# Editing an antibody Fv against a bacterial monooxygenase

The target was the antibiotic biosynthesis monooxygenase of Stenotrophomonas daejeonensis.

Target sequence: MYGLIGKLKAVPGQRDALISILLDGVSGMPGCLSYIVAQDPADADAIWITEAWDSRASHEASLSLPSVQAAIAKGRPLIAGFEQRIETSPVGGHGIGTTA

Starting heavy (HC) and light (LC) chains, each numbered sequentially: VH: DVQLQESGPSLVKPSQTLSLTCSVTGDPVTSDLWSWIRKFPGNRLEYMGYVFLGRVTYYNPSLKSRISITRDTSKNQYYLDLNSVTTEDTATYYCANGQFDYWGQGTLVTVSA VL: DIVLTQSPATLSVTPGNSVSLSCRASQSVSTFFHWYQQKSHESPRLLIKAASVRASGIPSRFSGSGSGTDFTLSINSVETEDFGMYFCQQFDSTPDTFGGGTKLEIK

Predicted starting complex, target first:
Amino acid sequence: MYGLIGKLKAVPGQRDALISILLDGVSGMPGCLSYIVAQDPADADAIWITEAWDSRASHEASLSLPSVQAAIAKGRPLIAGFEQRIETSPVGGHGIGTTA
Amino acid sequence: DVQLQESGPSLVKPSQTLSLTCSVTGDPVTSDLWSWIRKFPGNRLEYMGYVFLGRVTYYNPSLKSRISITRDTSKNQYYLDLNSVTTEDTATYYCANGQFDYWGQGTLVTVSA
Amino acid sequence: DIVLTQSPATLSVTPGNSVSLSCRASQSVSTFFHWYQQKSHESPRLLIKAASVRASGIPSRFSGSGSGTDFTLSINSVETEDFGMYFCQQFDSTPDTFGGGTKLEIK
């Protein structure tokens, strides 16, 4: 399994718009086991994203999907910064582990 | 501070490949989405495409069969290749980041026999 | 593709006066919309993000308003350094598209 934990910052006042774009873009992704978008409770402009994938290759392939590309194109001008990007090797958990 | 600078030939012959480099300083090329934009004579701007996470690319459908955008993390650069150019590809070419808050100076490329 | 129509094509103003520049989209782009300034022989400079948010380092005399199809860039008390070209951009639908520009010049 391949995991990502990211923190990104929205242009001020655009966090909810950016979250909506992210959630619209993440359906129907082959190899995606979990994709969680969260507000940062301490920073009104910050968003956390926690992902789990069956492989790095599935994550890379997902970035070429039409729905994901539309979300990236619309969201990218509203991102003020990518503050953290952490790769992990997930070993399991509740709510994941479905073999595709 | 992030700085972007375009480099490459100023003159390209029709039917050849236009190849440009964007050098990025002040930020790793792996940390953002990196775009190419061009400005034609007469002030028309066209978004050409981007590279994100190395292999993820988007191309404007009007350029899809001719355009390639790639990166090199060891040189902290990303690249534009535009195949089979014509005089209609004469423009000033800009590199820019995902937010469009950092732009290169622009480089004029003339396509002429 | 979404067409952005900027008006007027040229706007002449005496420094110290205020102006408004218009950009109209062929369909709604919500607030997925930026404004840029470009002076001769310079790259575009981001002025207004998301229709209404000033970019870093942009003076408070610049402001943006609008949503959907009609957008306005306002410059209160134009200064001599403000003369040049102004472009709008939408990023609601791919491909991103730009307006044809408004030239702001001294009267």

All the structures and binding effects described here were predicted by computation, and none was measured.

## HC CDR2 and the surrounding loops

The first mutant, HC V56→Y/LC V53→M, was predicted to leave the antibody about as able to bind as before. The tyrosine lay against target L63 as the valine had, while HC L53 lost touch with that leucine. The methionine traded target V11 for P12. The larger side chains seemed to buy nothing, and the starting design remained the current lead.

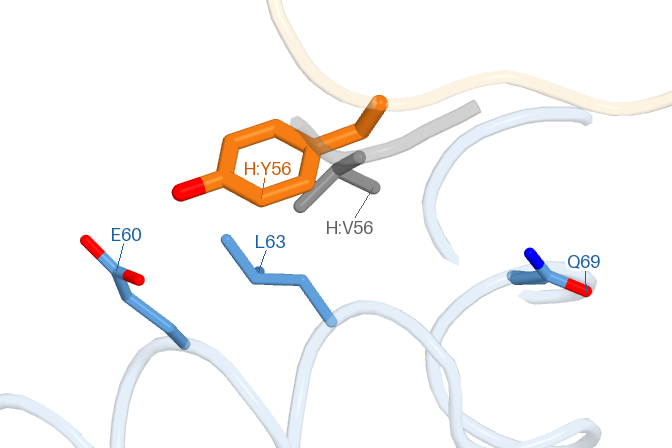
HC V56→Y is shown with the old side chain in gray, the new one in orange, and target E60, L63 and Q69 in blue. In every panel, a dashed line is a polar contact in that particular model; some don't hold up in repeat predictions, and the text doesn't count them.

With HC T57→Q/LC T94→F adopted, the target was expected to be held far more tightly. HC position 57 kept its backbone hydrogen bond to target Q69. LC T94 had only grazed target A73, whereas the phenylalanine rested against it. Elsewhere, HC Y58, LC T31 and LC F91 picked up target A70, Q14 and K74, respectively, though HC L53 and LC H34 lost contacts. Covering a small helical alanine with a ring plausibly drove the gain, but the edits were not separated. This became the current lead.

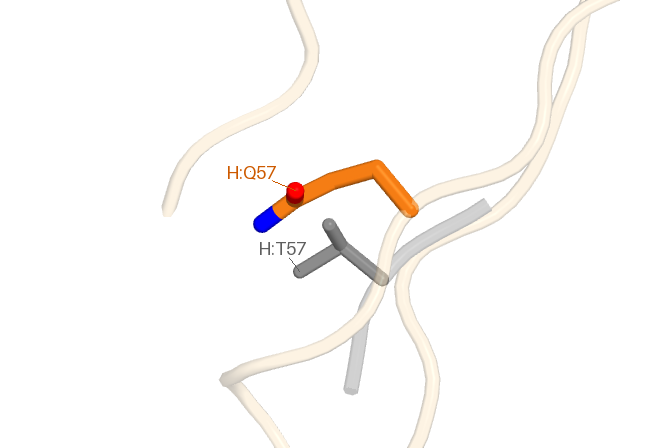
HC T57→Q is shown with no target residue near enough to be drawn.

The computed outcome of HC P28→S/HC Y58→F was no real change in binding. Neither residue at HC position 28 engaged the target steadily, and F58 covered target Q69 and A70 just as the tyrosine had, suggesting that the hydroxyl was dispensable. Neither edit was kept.

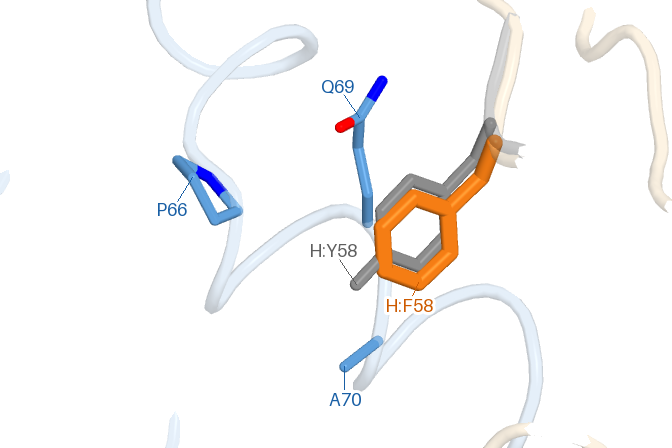
HC Y58→F is shown beside target P66, Q69 and A70.

Checked in silico, HC D32→Q/LC T31→Q looked like a downgrade and was dropped. LC Q31 preserved the hydrogen bond to target Q14. In HC CDR1, however, D32 had formed a salt bridge with target R76, and the neutral glutamine found no lasting partner. HC Y47 took up contact with the arginine, while HC Y50 lost its hydrogen bond to the target Q69 backbone. The missing charge seemed the likelier cause.

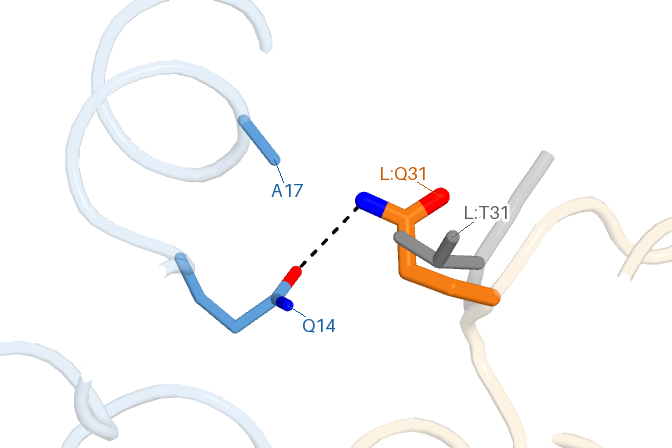
LC T31→Q is shown beside target Q14 and A17.

## Loop contacts along the target helices

HC Y50→S/HC V56→T/HC G98→P/LC T31→P was predicted to leave the antibody far less able to bind. The complex could not be modelled reliably, so only the old contacts offered clues. HC Y50 had bonded to the target Q69 backbone and covered I72 and A73, a reach that serine lacks. HC V56 had met target L63 and Q69. The prolines replaced a glycine skirting target R76 and P77 and a threonine bonded to target Q14, and either could have distorted its loop. The current lead stood.

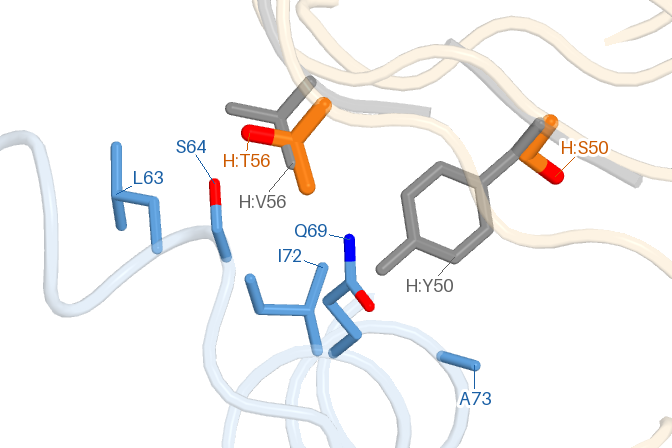
HC V56→T and HC Y50→S are laid onto the earlier pose, with target L63, S64, Q69, I72 and A73.

With HC D32→L/HC Q57→A/HC Y58→F/HC Q99→S in place, the modelled hold on the target was far weaker. HC L32 gave up the salt bridge to target R76 for nonpolar contact with I79 and F82. HC A57 lost the backbone bond to target Q69, HC F58 kept Q69 but not A70, and HC S99 only brushed target I79, on which the glutamine had rested. The new hydrophobic contacts apparently could not repay the lost polar ones, and the mutant was set aside.

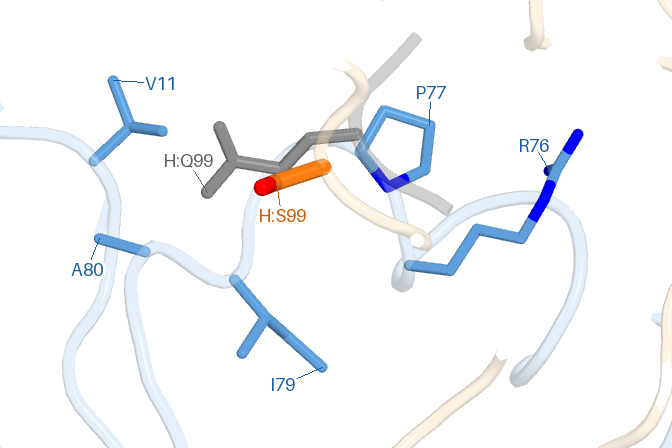
HC Q99→S is shown among target V11, R76, P77, I79 and A80.

The predicted result of HC D32→E/HC Y50→N/LC F32→G/LC F91→I was a large loss of binding. LC F32 had spanned target A17, I21, K74 and L78, and LC F91 had covered K74, P77 and L78. Their replacements scarcely reached the target, as was true of HC N50, and the pose shifted. HC E32 kept its charge but lay against target F82 instead of pairing with R76. Removing so much aromatic surface probably hollowed out the interface, and nothing was carried forward.

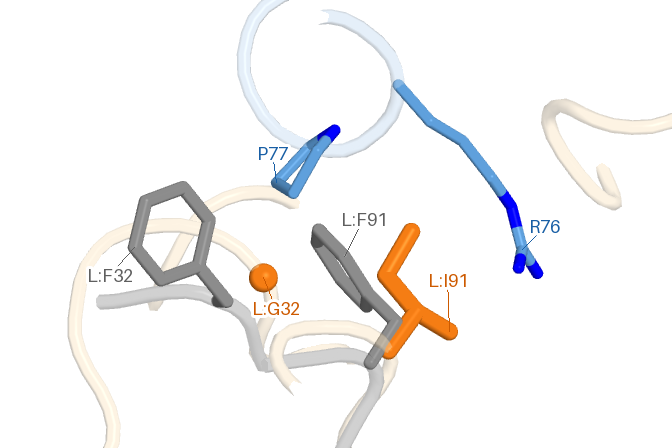
LC F91→I and LC F32→G are shown by target R76 and P77, with the old binder laid onto the new pose.

In silico, HC V56→T/HC Q57→T/HC Y58→F/HC Q99→G came out as an upgrade and became the current lead. HC T56 kept valine's contact with target L63 and added hydrogen bonds to the L63 backbone, S64 and Q69. Threonine has nearly valine's shape, so it can bring a hydroxyl to such a polar spot without extra bulk. HC positions 57 and 58 held their contacts, while HC G99 let go of target I79. The new hydrogen bonds were the most plausible explanation, though no mutant isolated them.

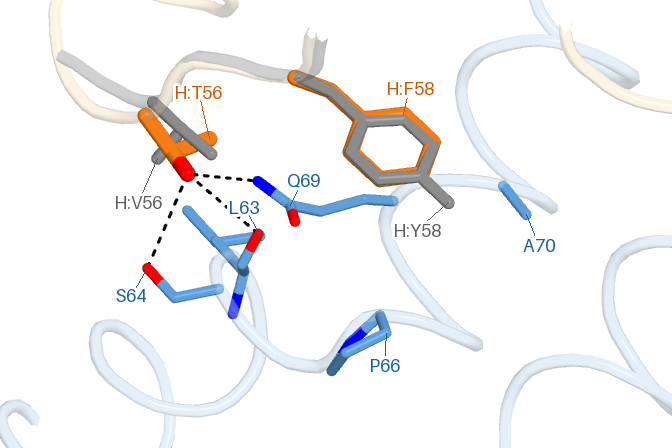
HC V56→T and HC Y58→F are shown with target L63, S64, P66, Q69 and A70.

## The aromatic side chains and HC CDR3

HC G99→Y/LC F32→E was expected to make the antibody much less able to bind, and was discarded. No dependable structure emerged. The glutamate would have put a charge on the largely nonpolar patch around target I21 and L78 that LC F32 had covered. The tyrosine may also have crowded target R76 and P77, which the glycine had merely skimmed.

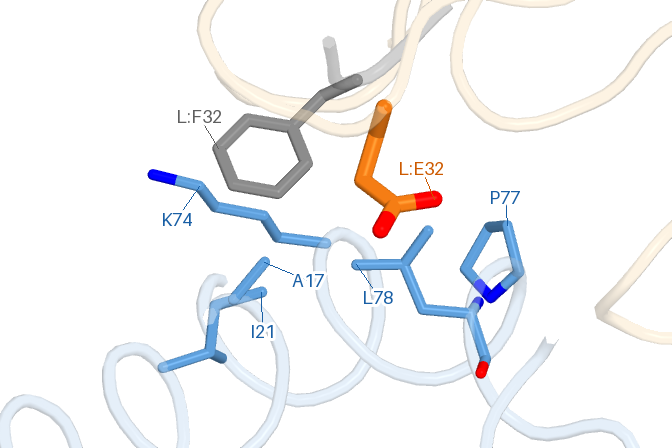
LC F32→E is laid onto the earlier pose, with target A17, I21, K74, P77 and L78.

With HC F58→G/LC F91→E, the target was predicted to be held far more weakly. Its placement was again uncertain. Glycine removed the ring lying over target Q69 and A70, and glutamate replaced the ring against target K74, P77 and L78. Burying a carboxylate beside proline and leucine would probably be costly, even with a lysine nearby. The current lead was unchanged.

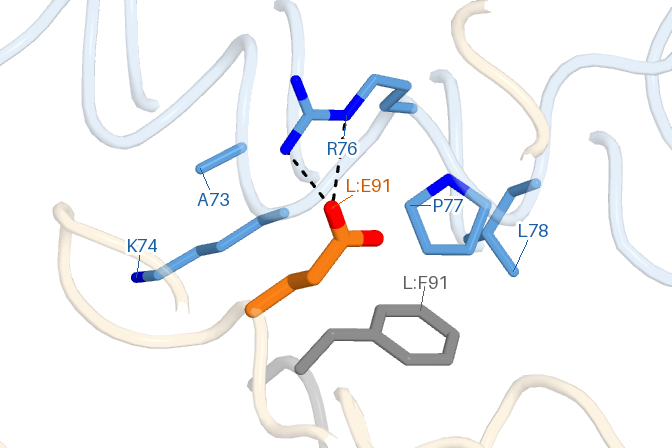
LC F91→E is shown with target A73, K74, R76, P77 and L78.

For HC F58→H/LC D92→Q, the computed outcome was essentially unchanged binding. Histidine stayed against target Q69 but left A70, and the LC D92 salt bridge to target K74 became a hydrogen bond from glutamine. HC Y50 and HC T56 also lost their bonds to the target backbone. The contacts did not explain why these losses cost so little. The edits were not retained.

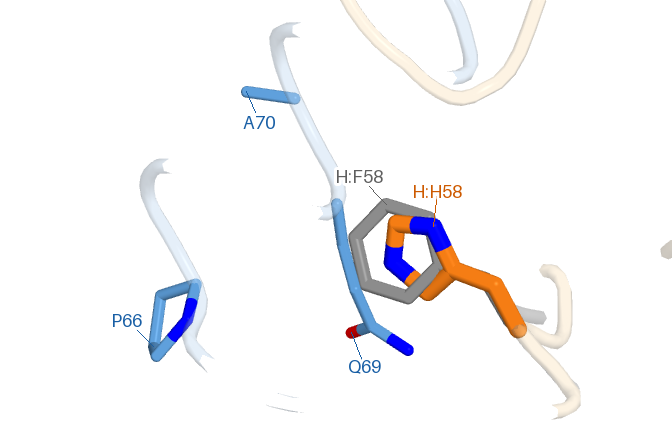
HC F58→H is shown beside target P66, Q69 and A70.

When modelled, HC F58→D/LC K49→I looked like a severe downgrade and was left behind. The framework isoleucine met target V11 as the lysine had, but the aspartate hardly reached target Q69 and abandoned A70. The salt bridge from HC D32 to target R76 disappeared too, as did the contacts of HC Y50 with target Q69 and A73. Since tyrosine, phenylalanine and histidine had all been tolerated at HC position 58, loss of the ring was the stronger suspect.

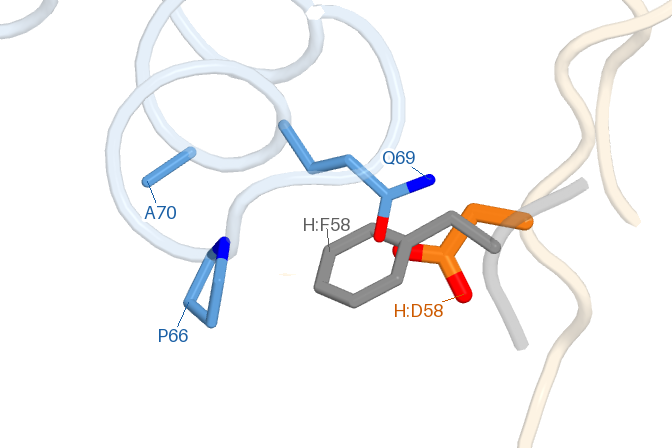
HC F58→D is shown beside target P66, Q69 and A70.

The HC F52→M/HC G99→V mutant was predicted to bind far less well, and the current lead stayed. It yielded no trustworthy arrangement of the complex. Flexible methionine may have been a poor substitute for the ring against target I72. Alternatively, branched valine may have fitted badly near target R76 and P77, although size alone could not explain that, because glutamine had once been accommodated there.

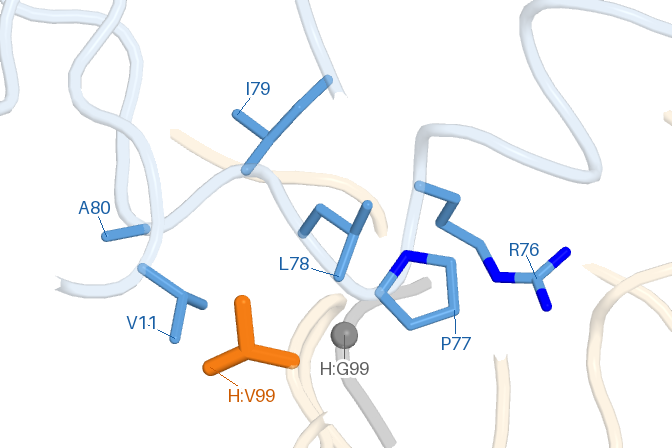
HC G99→V is shown among target V11, R76, P77, L78, I79 and A80.

Adopting HC Y50→E/HC F52→M/HC N97→S/LC F91→I was expected to loosen the hold on the target greatly. The new contacts could not be assigned with confidence. HC N97 had made only glancing contact with target R76, but the replaced rings had together engaged target Q69, I72, A73, K74, P77 and L78. Their loss was the likely problem, with no way to apportion it, and the mutant was dropped.

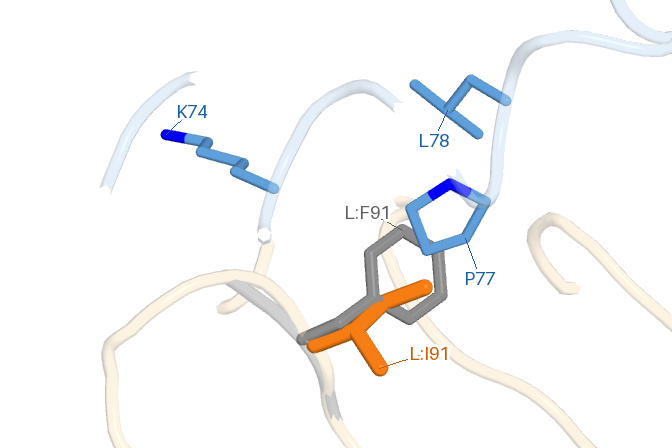
LC F91→I is laid onto the earlier pose, with target K74, P77 and L78.

## Around target E60 and R76

The modelled outcome of HC R55→V/LC F33→L was a gain in binding, and the mutant became the current lead. HC R55 had formed a salt bridge with target E60. Valine gave that up but still lay against E60 and also reached target L63. An exposed ion pair often yields little once the loss of water and mobility is paid for, so compact nonpolar contact may have been worth more. LC position 33 had no consistent target contact before or after, though an indirect effect remained possible.

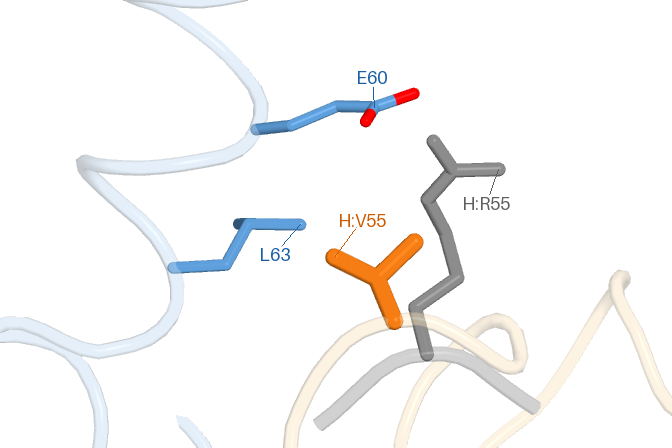
HC R55→V is shown beside target E60 and L63.

Tested computationally, HC L33→W/LC V53→Y looked like a large downgrade and was not kept. HC L33 had rested on target R76, whereas tryptophan spread across I72, G75, R76 and I79. The pose moved, breaking the HC D32 salt bridge to target R76 and the HC Y50 bond to target Q69. LC Y53 exchanged target V11 for P12, as methionine had without evident harm. That pointed to the bulky indole, which seemed to gain its contacts by displacing better ones.

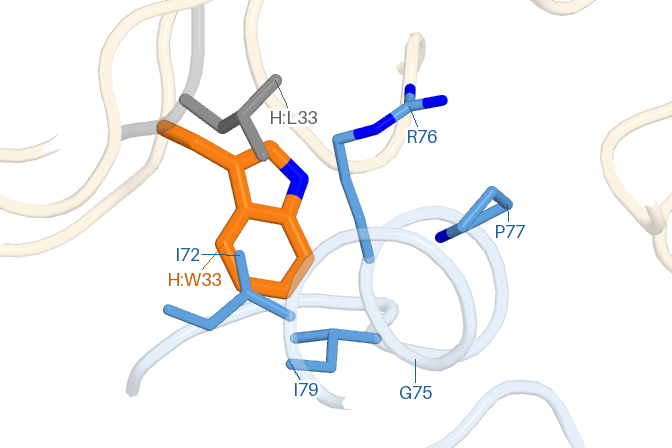
HC L33→W is shown among target I72, G75, R76, P77 and I79.

## The interface as a whole

The best design carried HC R55→V/HC V56→T/HC Y58→F/HC Q99→G/LC F33→L/LC T94→F, with HC position 57 back at its original threonine. It was predicted to bind far better than the start, through a confidently modelled interface.

Final sequence: VH: DVQLQESGPSLVKPSQTLSLTCSVTGDPVTSDLWSWIRKFPGNRLEYMGYVFLGVTTFYNPSLKSRISITRDTSKNQYYLDLNSVTTEDTATYYCANGGFDYWGQGTLVTVSA VL: DIVLTQSPATLSVTPGNSVSLSCRASQSVSTFLHWYQQKSHESPRLLIKAASVRASGIPSRFSGSGSGTDFTLSINSVETEDFGMYFCQQFDSFPDTFGGGTKLEIK

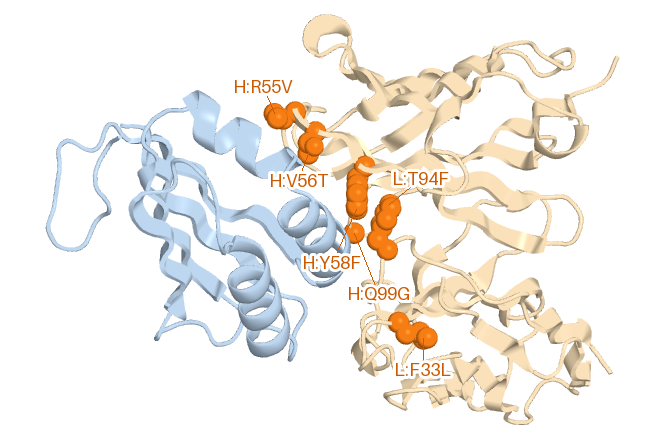
The final complex is shown with the target in pale blue, the binder in pale orange, and side chains that differ from the start as orange spheres.

The predictions favored aromatic cover along the target's helical face: HC Y50 and F52 at target I72, a ring at HC position 58 by target Q69, LC F94 on target A73, and LC F32 and F91 over the patch formed by target I21, P77 and L78. Near target L63 they favored compact side chains, with valine at HC position 55 and a hydrogen-bonding threonine at 56, alongside the backbone bond from HC position 57 to target Q69.

Among the salt bridges, HC D32 with target R76 appeared the one most worth protecting, with leucine beside it at HC position 33. Those to target E60 and K74 seemed replaceable. The predictions disfavored swapping interface rings for small or acidic residues, putting prolines in the contact loops, and placing tryptophan at HC position 33 or tyrosine or valine at HC position 99. Because every mutant combined edits, each of these single-position preferences remained an inference.